# Recognition of a helical surface on a VPS51 homolog

A protein that binds across exposed helices must cover their hydrophobic side chains while accommodating the polar and charged groups around them. The vacuolar protein sorting-associated protein 51 homolog from asterids posed this problem, with a site rich in leucine, isoleucine, valine and phenylalanine that also carried charges of both signs.

Target sequence, possibly one domain of the protein: MRTQKISVLLKKRFAAPNWVKESVITTIVKLSLKSLQEFVRLQTFNRSGFQQIQLDIHFLKFTLKRIAEDEAAVDFLLDEVIVSTAERCLDPVPLEPPILDRLVQTKLAKTSEQSMPS

Starting binder, a three-helix miniprotein of 74 residues: MSEEETSQVSTIELFARLISFIADEIEENIESINDDEEDVLDFLESLEDKLDDSSDPSSEYYQVLEFIKSRLLA

Computed backbone of the complex, before any changes:
């Protein structure tokens, strides 16, 4: 079952004239990340699930940096998701940064292959 | 068998893919979207319609979308 379209909900939220394209884009990104944080807070994770979140969040950093004017705010929200996941995990052993970086680069290369299959 | 754990991980991955899709579509169209409220809202509506048409989404994919929408209602 589906609620109202996102466009209708945004129109209600921004009833006062404060429409600039980047303000709306920033709001969508921030709401999406806050929704992800809320979703994570409703879950319980094992170690591998926590590590999968690390990978997914670091992957999102590359995608979101291209469209977000406030990179620091996006980085903060992404880190908040990782922290929230760790709080929902009994054994939150993080991937070490060099391993995480390697896995992220592999995921980025795989996504580029799907997007540009030449 | 930890099918419940696999489903949870899959749901989070779908959430990340949804956000990535939204980000990619915004980047692709950012230069063509005017600062007019109607154009921005029309773009967002078309984006949601693309998700409906192009995906073979499980109920989990729509659950993620519903979470995002519920934050907008608050």
């Amino acid at each position: 079952m589906r609620t109202q379209k996102i466009s209708v909900l945004l129109k209600k939220r921004f009833a006062a004239p404060n429409w600039v394209k980047e303000s709306v884009i920033t709001t969508i990104v921030k709401l999406s990340l806050k929704s992800l944080q809320e979703f994570v807070r409703l879950q319980t994770f094992n170690r591998s699930g926590f590590q999968q979140i690390q990978l997914d969040i670091h992957f999102l950093k590359f995608t979101l940096k291209r469209i977000a004017e406030d990179e620091a705010a996006v980085d903060f929200l992404l880190d908040e998701v990782i922290v929230s996941t760790a709080e929902r995990c009994l054994d939150p052993v993080p991937l070490e940064p060099p391993i995480l970086d390697r896995l992220v680069q592999t995921k980025l290369a795989k996504t580029s292959e799907q997007s540009m299959p030449s | 068998m930890s099918e419940e754990e696999t489903s949870q991980v899959s749901t989070i991955e779908l959430f990340a893919r949804l956000i990535s899709f939204i980000a990619d579509e915004i980047e692709e169209n950012i230069e063509s979207i005017n600062d007019d409220e109607e154009d921005v809202l029309d773009f967002l509506e078309s984006l949601e319609d693309k998700l409906d048409d192009s995906s073979d989404p499980s109920s989990e994919y729509y659950q993620v979308l519903e979470f995002i929408k519920s934050r907008l209602l608050a």

Nothing was measured; all structures and outcomes described here were computed predictions. Each design was made from, and compared with, the best one so far, called the baseline. Residues belong to the binder unless identified as the target's.

## Contacts with the target's amino terminus and helical face

Put simply, E45Y with K69I was predicted to make the binder hold the target less tightly. On helix 3, K69 had lain against target T3, I6 and L9 and hydrogen-bonded to the backbone of target Q4, whereas E45 on helix 2 made only glancing contact. An isoleucine side chain cannot donate a hydrogen bond, which may have mattered, but the variant had no reliable pose to inspect.

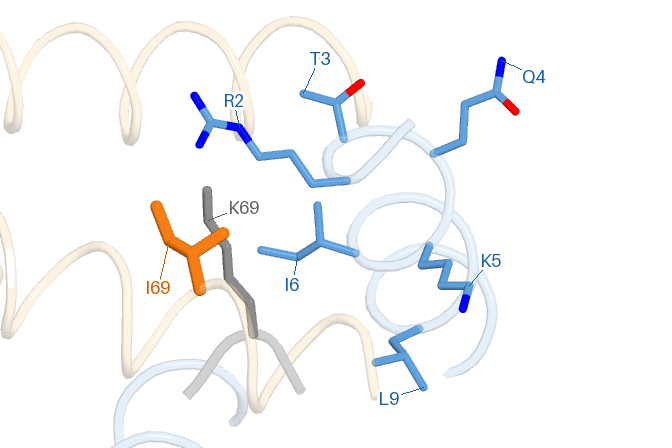
K69I beside target T3, Q4, I6 and L9, with the old side chain gray, the new one orange and target residues blue. The close-ups each come from a single predicted structure, whose polar contacts are dashed; a bond that most other predictions lack is treated as absent in the text.

The pair A23T and E66L was of interest because it impaired predicted binding. A23 on helix 1 had rested against target I67, and E66 on helix 3 had hydrogen-bonded to target T3. Crowding by the branched threonine and loss of that bond were both plausible causes, although the binder could not be placed with confidence.

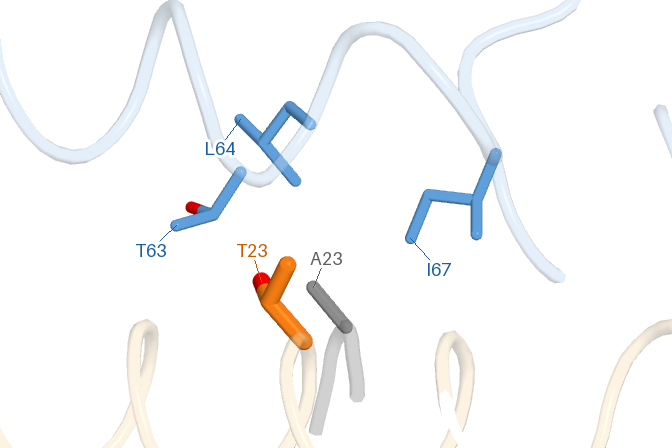
A23T with target T63, L64 and I67.

The design carrying I30M, E66S and R71L was classed as reducing predicted affinity. I30 had touched target I25, E66 target T3, and R71 target S35. Three contacting side chains thus changed shape or charge together, and with the binding mode uncertain, none could be singled out.

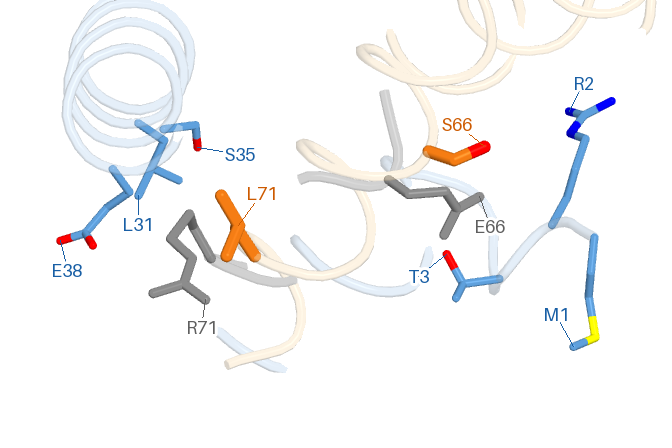
R71L and E66S, laid onto the earlier design's pose, near target T3, L31, S35 and E38.

Following E31V, D52A and L72P, the complex showed impaired computed binding. E31 had no steady partner, but D52 had formed a salt bridge with target R2, and L72 had nestled among target I6, L9, L10 and L31. No dependable pose emerged. Alanine cannot form the ion pair, and proline may have both withdrawn hydrophobic surface and distorted the end of helix 3.

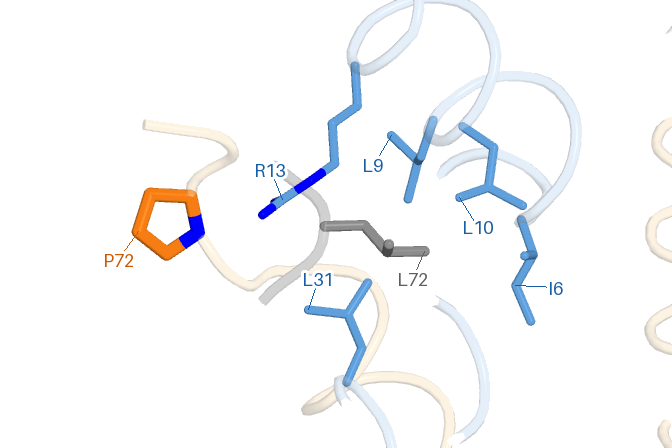
L72P, laid onto the earlier design's pose, among target I6, L9, L10 and L31.

Introduced into helix 1, S20W and D24N compromised the predicted affinity. S20 had grazed target F59, L60 and T63, while D24 had paired with target R66. Tryptophan may have been too large for the space, and asparagine lacks the charge for a salt bridge, but the modelled arrangement was too uncertain to distinguish these explanations.

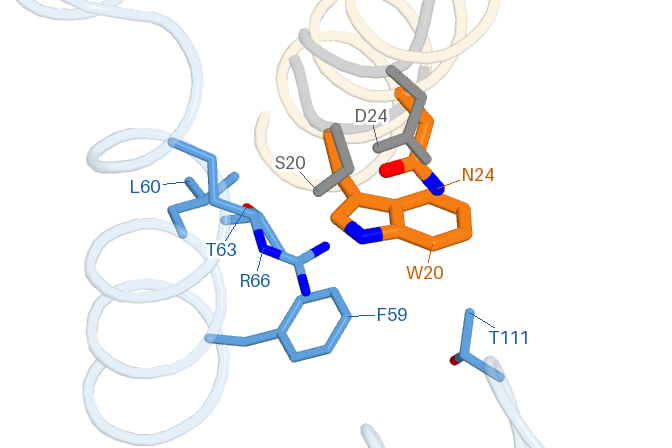
S20W and D24N with target F59, L60, T63 and R66.

As for the variant with E31L, E45S and K69L, it was expected to bind the target less well. Of the three original residues, only K69 had made substantial contact. Leucine, like isoleucine before it, could offer no side-chain hydrogen bond to target Q4, a possible shared cause, though again no pose was trustworthy. The starting design remained the baseline.

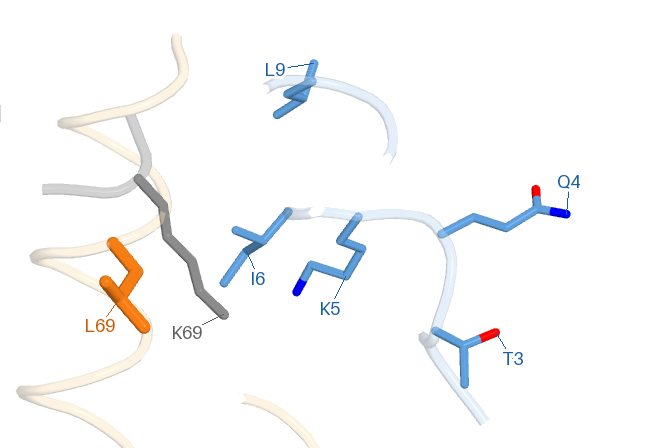
K69L with target T3, Q4, I6 and L9.

## Helix 1 and its neighbouring contacts

In simple terms, Q8S, E13R and V64L were predicted to make the binder hold the target far more tightly. Q8 had only brushed target Q43 and T44; the shorter serine hydrogen-bonded to target Q43 and sat against target F45. E13 had hovered near target D56, a like charge, whereas arginine formed a salt bridge with it and lay along target Q52, despite the nearby positive charge of target K107. On helix 3, L64 reached target F39, where valine had made no steady contact.

The binder also shifted, bringing V9 onto target F45 and G49 and drawing L41 away from target S7 and K11. Better charge matching and added packing probably both contributed, but no substitution was tested alone. All three entered the new baseline.

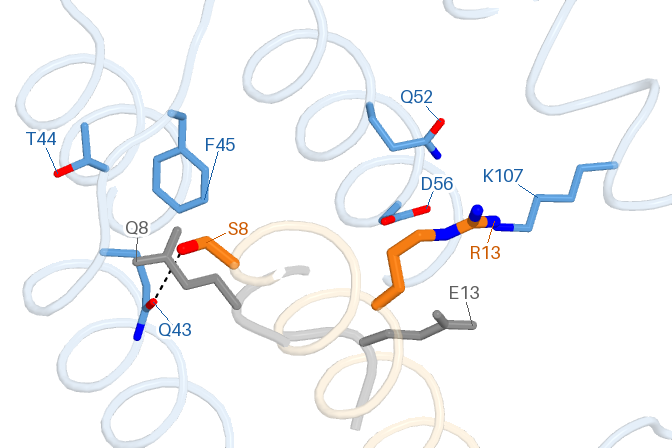
E13R and Q8S with target Q43, F45, Q52, D56 and K107.

The combination of I12V, E37K and R71E merited attention because it greatly impaired modelled binding. I12 had occupied a hydrophobic pocket formed by target L36, F39, V40, F45 and I53; valine, one carbon smaller, no longer reached target V40. In the shifted pose, loop residue K37 met target W19, and position 71 moved from target S35 to target L31. An underfilled pocket and a carboxylate against leucine may each have been costly.

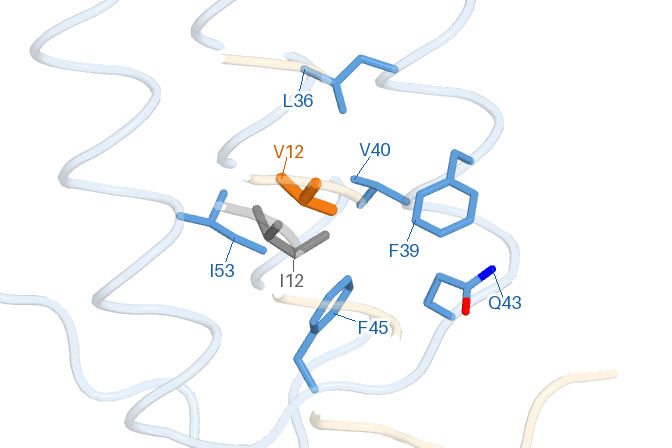
I12V among target L36, F39, V40, F45 and I53.

The R13E and P57A design was classed as strongly affinity-reducing in the prediction. It yielded no credible pose. P57, in a loop, had no steady target contact, so the likelier cause was the return of a negative charge opposite target D56, although altered loop geometry could not be excluded.

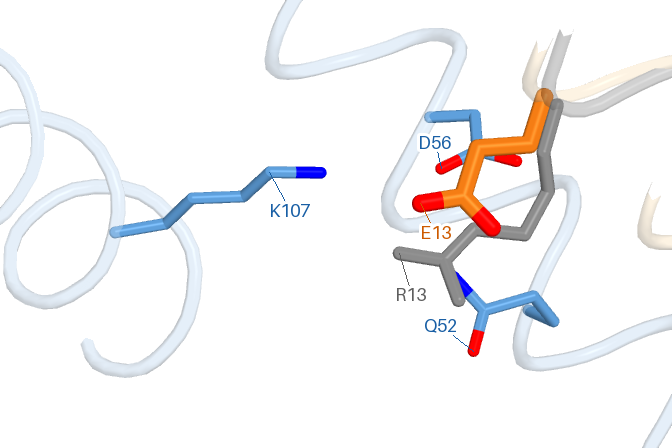
R13E with target Q52, D56 and K107.

After S20T, E37K and L41R, the complex showed much poorer predicted binding. Threonine made firmer contact with target T63 than serine had, while neither new cation found a lasting partner. The binder shifted, and although helix 3 gained contacts, I33 lost target I25 and binder V40 lost target T27 and I28. That lost packing may have outweighed the gains.

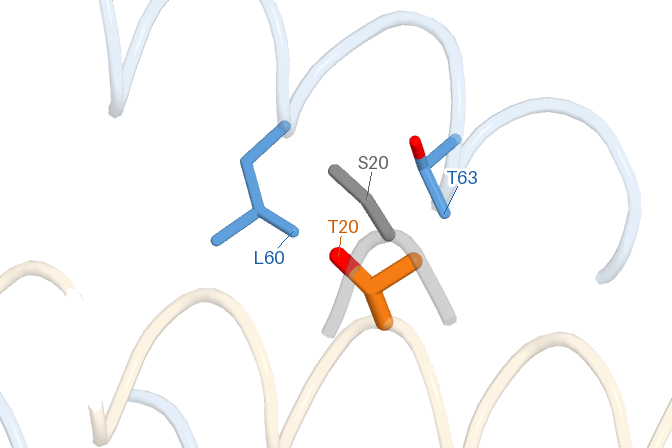
S20T with target L60 and T63.

Placed in the binder, E4S and N34D left the computed affinity essentially conserved. Loop position 4 had no steady contact in either form, and position 34, late in helix 1, merely exchanged faint contacts with target I25 and E69 for one with target V24. Both seemed peripheral, and the baseline was kept.

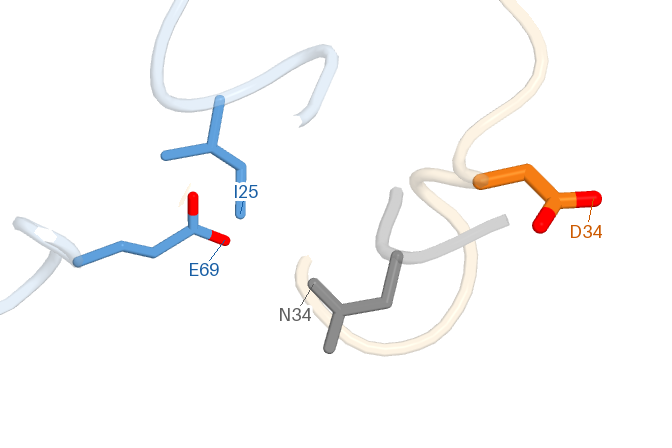
N34D with target I25 and E69.

Turning to the S20N and D24P variant, it was predicted to bind far worse. Proline removed the carboxylate that had paired with target R66 and, lacking a backbone amide hydrogen, probably disrupted helix 1. Without a settled pose, the part played by asparagine near target L60 and T63 remained unknown.

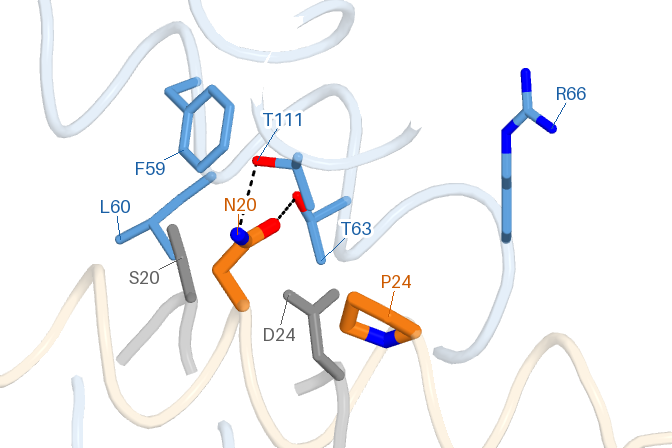
S20N and D24P with target F59, L60, T63 and R66.

## Helix 2 and the adjoining surface

Stated plainly, V40A, L41F and I68F left the binder's predicted hold about as it was. On helix 2, A40 kept target V24 but gave up target T27 and I28, while F41 reached target K11 and F14 from a previously unengaged position. On helix 3, position 68 traded target L31 for target I6, S32 and S35 as the pose shifted. Gains apparently offset losses, and none of the substitutions was retained.

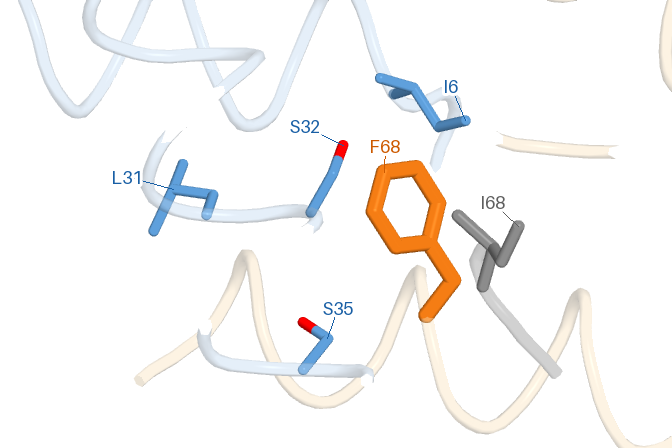
I68F with target I6, L31, S32 and S35.

The set S8N, N34V and V40K was notable because it severely impaired predicted binding. It replaced the serine bonded to target Q43, altered the marginal position 34, and put a charge where binder V40 had met target V24, T27 and I28. The cost of burying lysine and a poor fit for asparagine were both reasonable explanations, but the complex could not be modelled reliably.

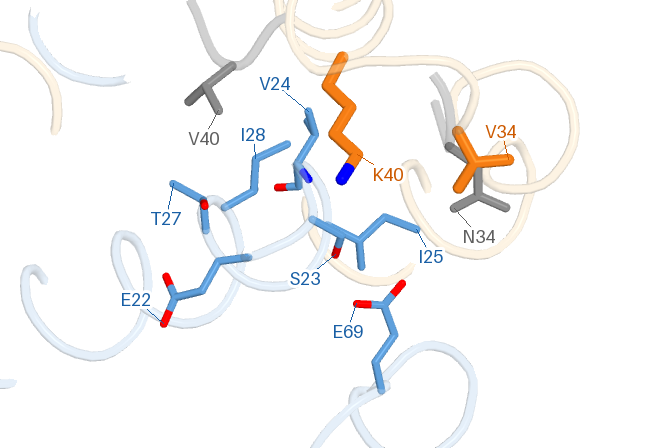
V40K and N34V, laid onto the earlier design's pose, near target V24, I25, T27 and I28.

## The target helix from L31 to F39

The design with T11Q and E37K was classed as enhancing predicted affinity. Glutamine on helix 1 lay against target F39, as threonine had, and K37 had no steady contact where glutamate had skimmed target V24. These contacts did not explain the gain. E37K had also appeared in two much poorer designs, so its own contribution was unclear. Both substitutions joined the baseline.

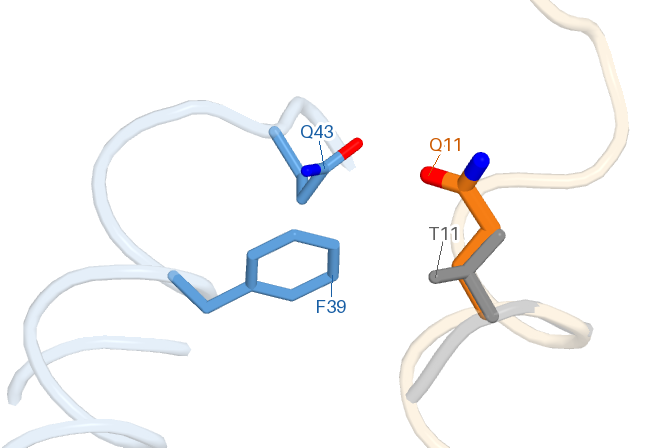
T11Q with target F39 and Q43.

Following S20T, F67R and S70D, the complex showed weaker modelled binding. F67 on helix 3 had covered target S35 and F39; arginine instead hydrogen-bonded to target S35 and formed a salt bridge with target E38. T20 again touched target T63, and position 70 stayed unengaged. The new polar interactions may not have repaid the lost aromatic packing, although S20T, present in an earlier poorer design, could have shared the blame.

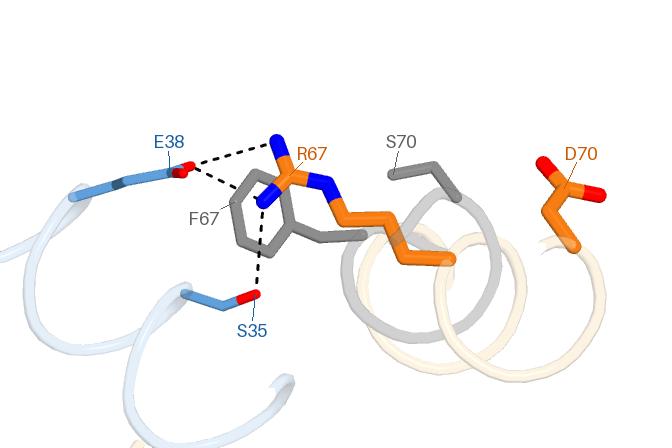
F67R and S70D near target S35 and E38, with the old binder laid onto the new pose.

Introduced together, E38D and I68S heavily compromised the expected affinity. Binder E38, in a loop, had only grazed target V24, and aspartate made no steady contact. I68 had packed against target L31, whereas serine scarcely reached target S35. The pose shifted, separating I26 from target I28 and binder V40 from target T27. Since a design with phenylalanine at position 68 had held its ground, loss of hydrophobic bulk was the likelier cause. Neither this design nor the preceding one replaced the baseline.

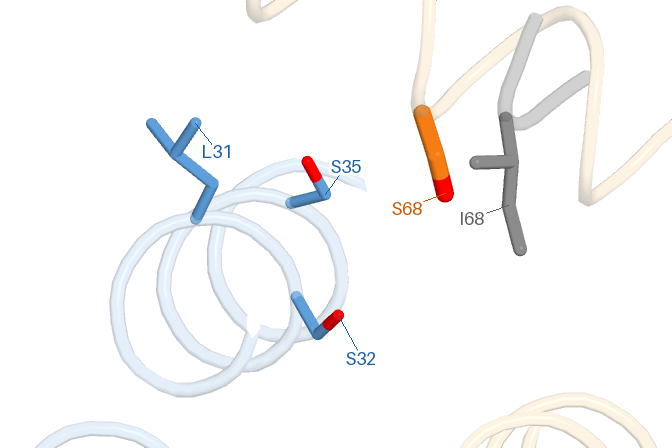
I68S with target L31, S32 and S35.

## The interface as a whole

The best design carried Q8S, T11Q, E13R, E37K and V64L. It had a confidently modelled interface and was predicted to bind far better than the start.

Final sequence: MSEEETSSVSQIRLFARLISFIADEIEENIESINDDKEDVLDFLESLEDKLDDSSDPSSEYYQLLEFIKSRLLA

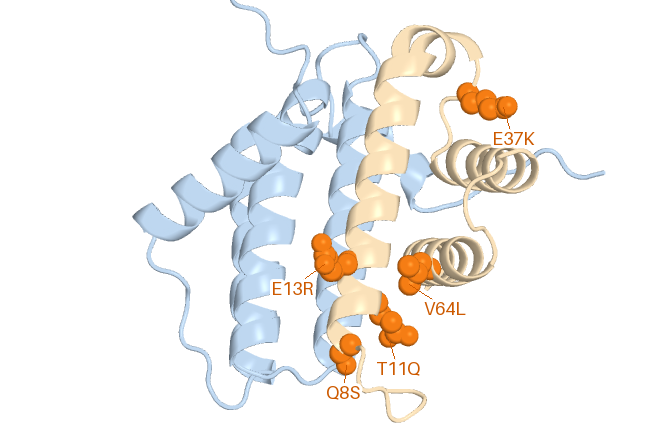
The final complex, with the target pale blue, the binder pale orange and side chains that differ from the start as orange spheres.

The predictions favored a hydrophobic stripe along helix 1: I12 in the pocket around target F39, F45 and I53, F15 and I19 over target L36, and A23, I26 and I30 toward target I67 and I25. Beside it, they favored a small hydrogen-bonding residue at position 8 for target Q43 and a cation at position 13 for target D56. The best design also surrounded target F39 with Q11, L64 and F67, covered target L31 with I68 and L72, and set nonpolar V40 and F43 of helix 2 against target I28.

Designs fared worse in the predictions when they put proline in a helix, shortened I12, placed an acid opposite target D56, or made binder positions 40, 67 or 68 charged or polar. Every design that enlarged S20 also lost ground. Because substitutions always came in groups, these preferences were inferences, but together they pointed to continuous hydrophobic coverage with complementary polar groups at its edge.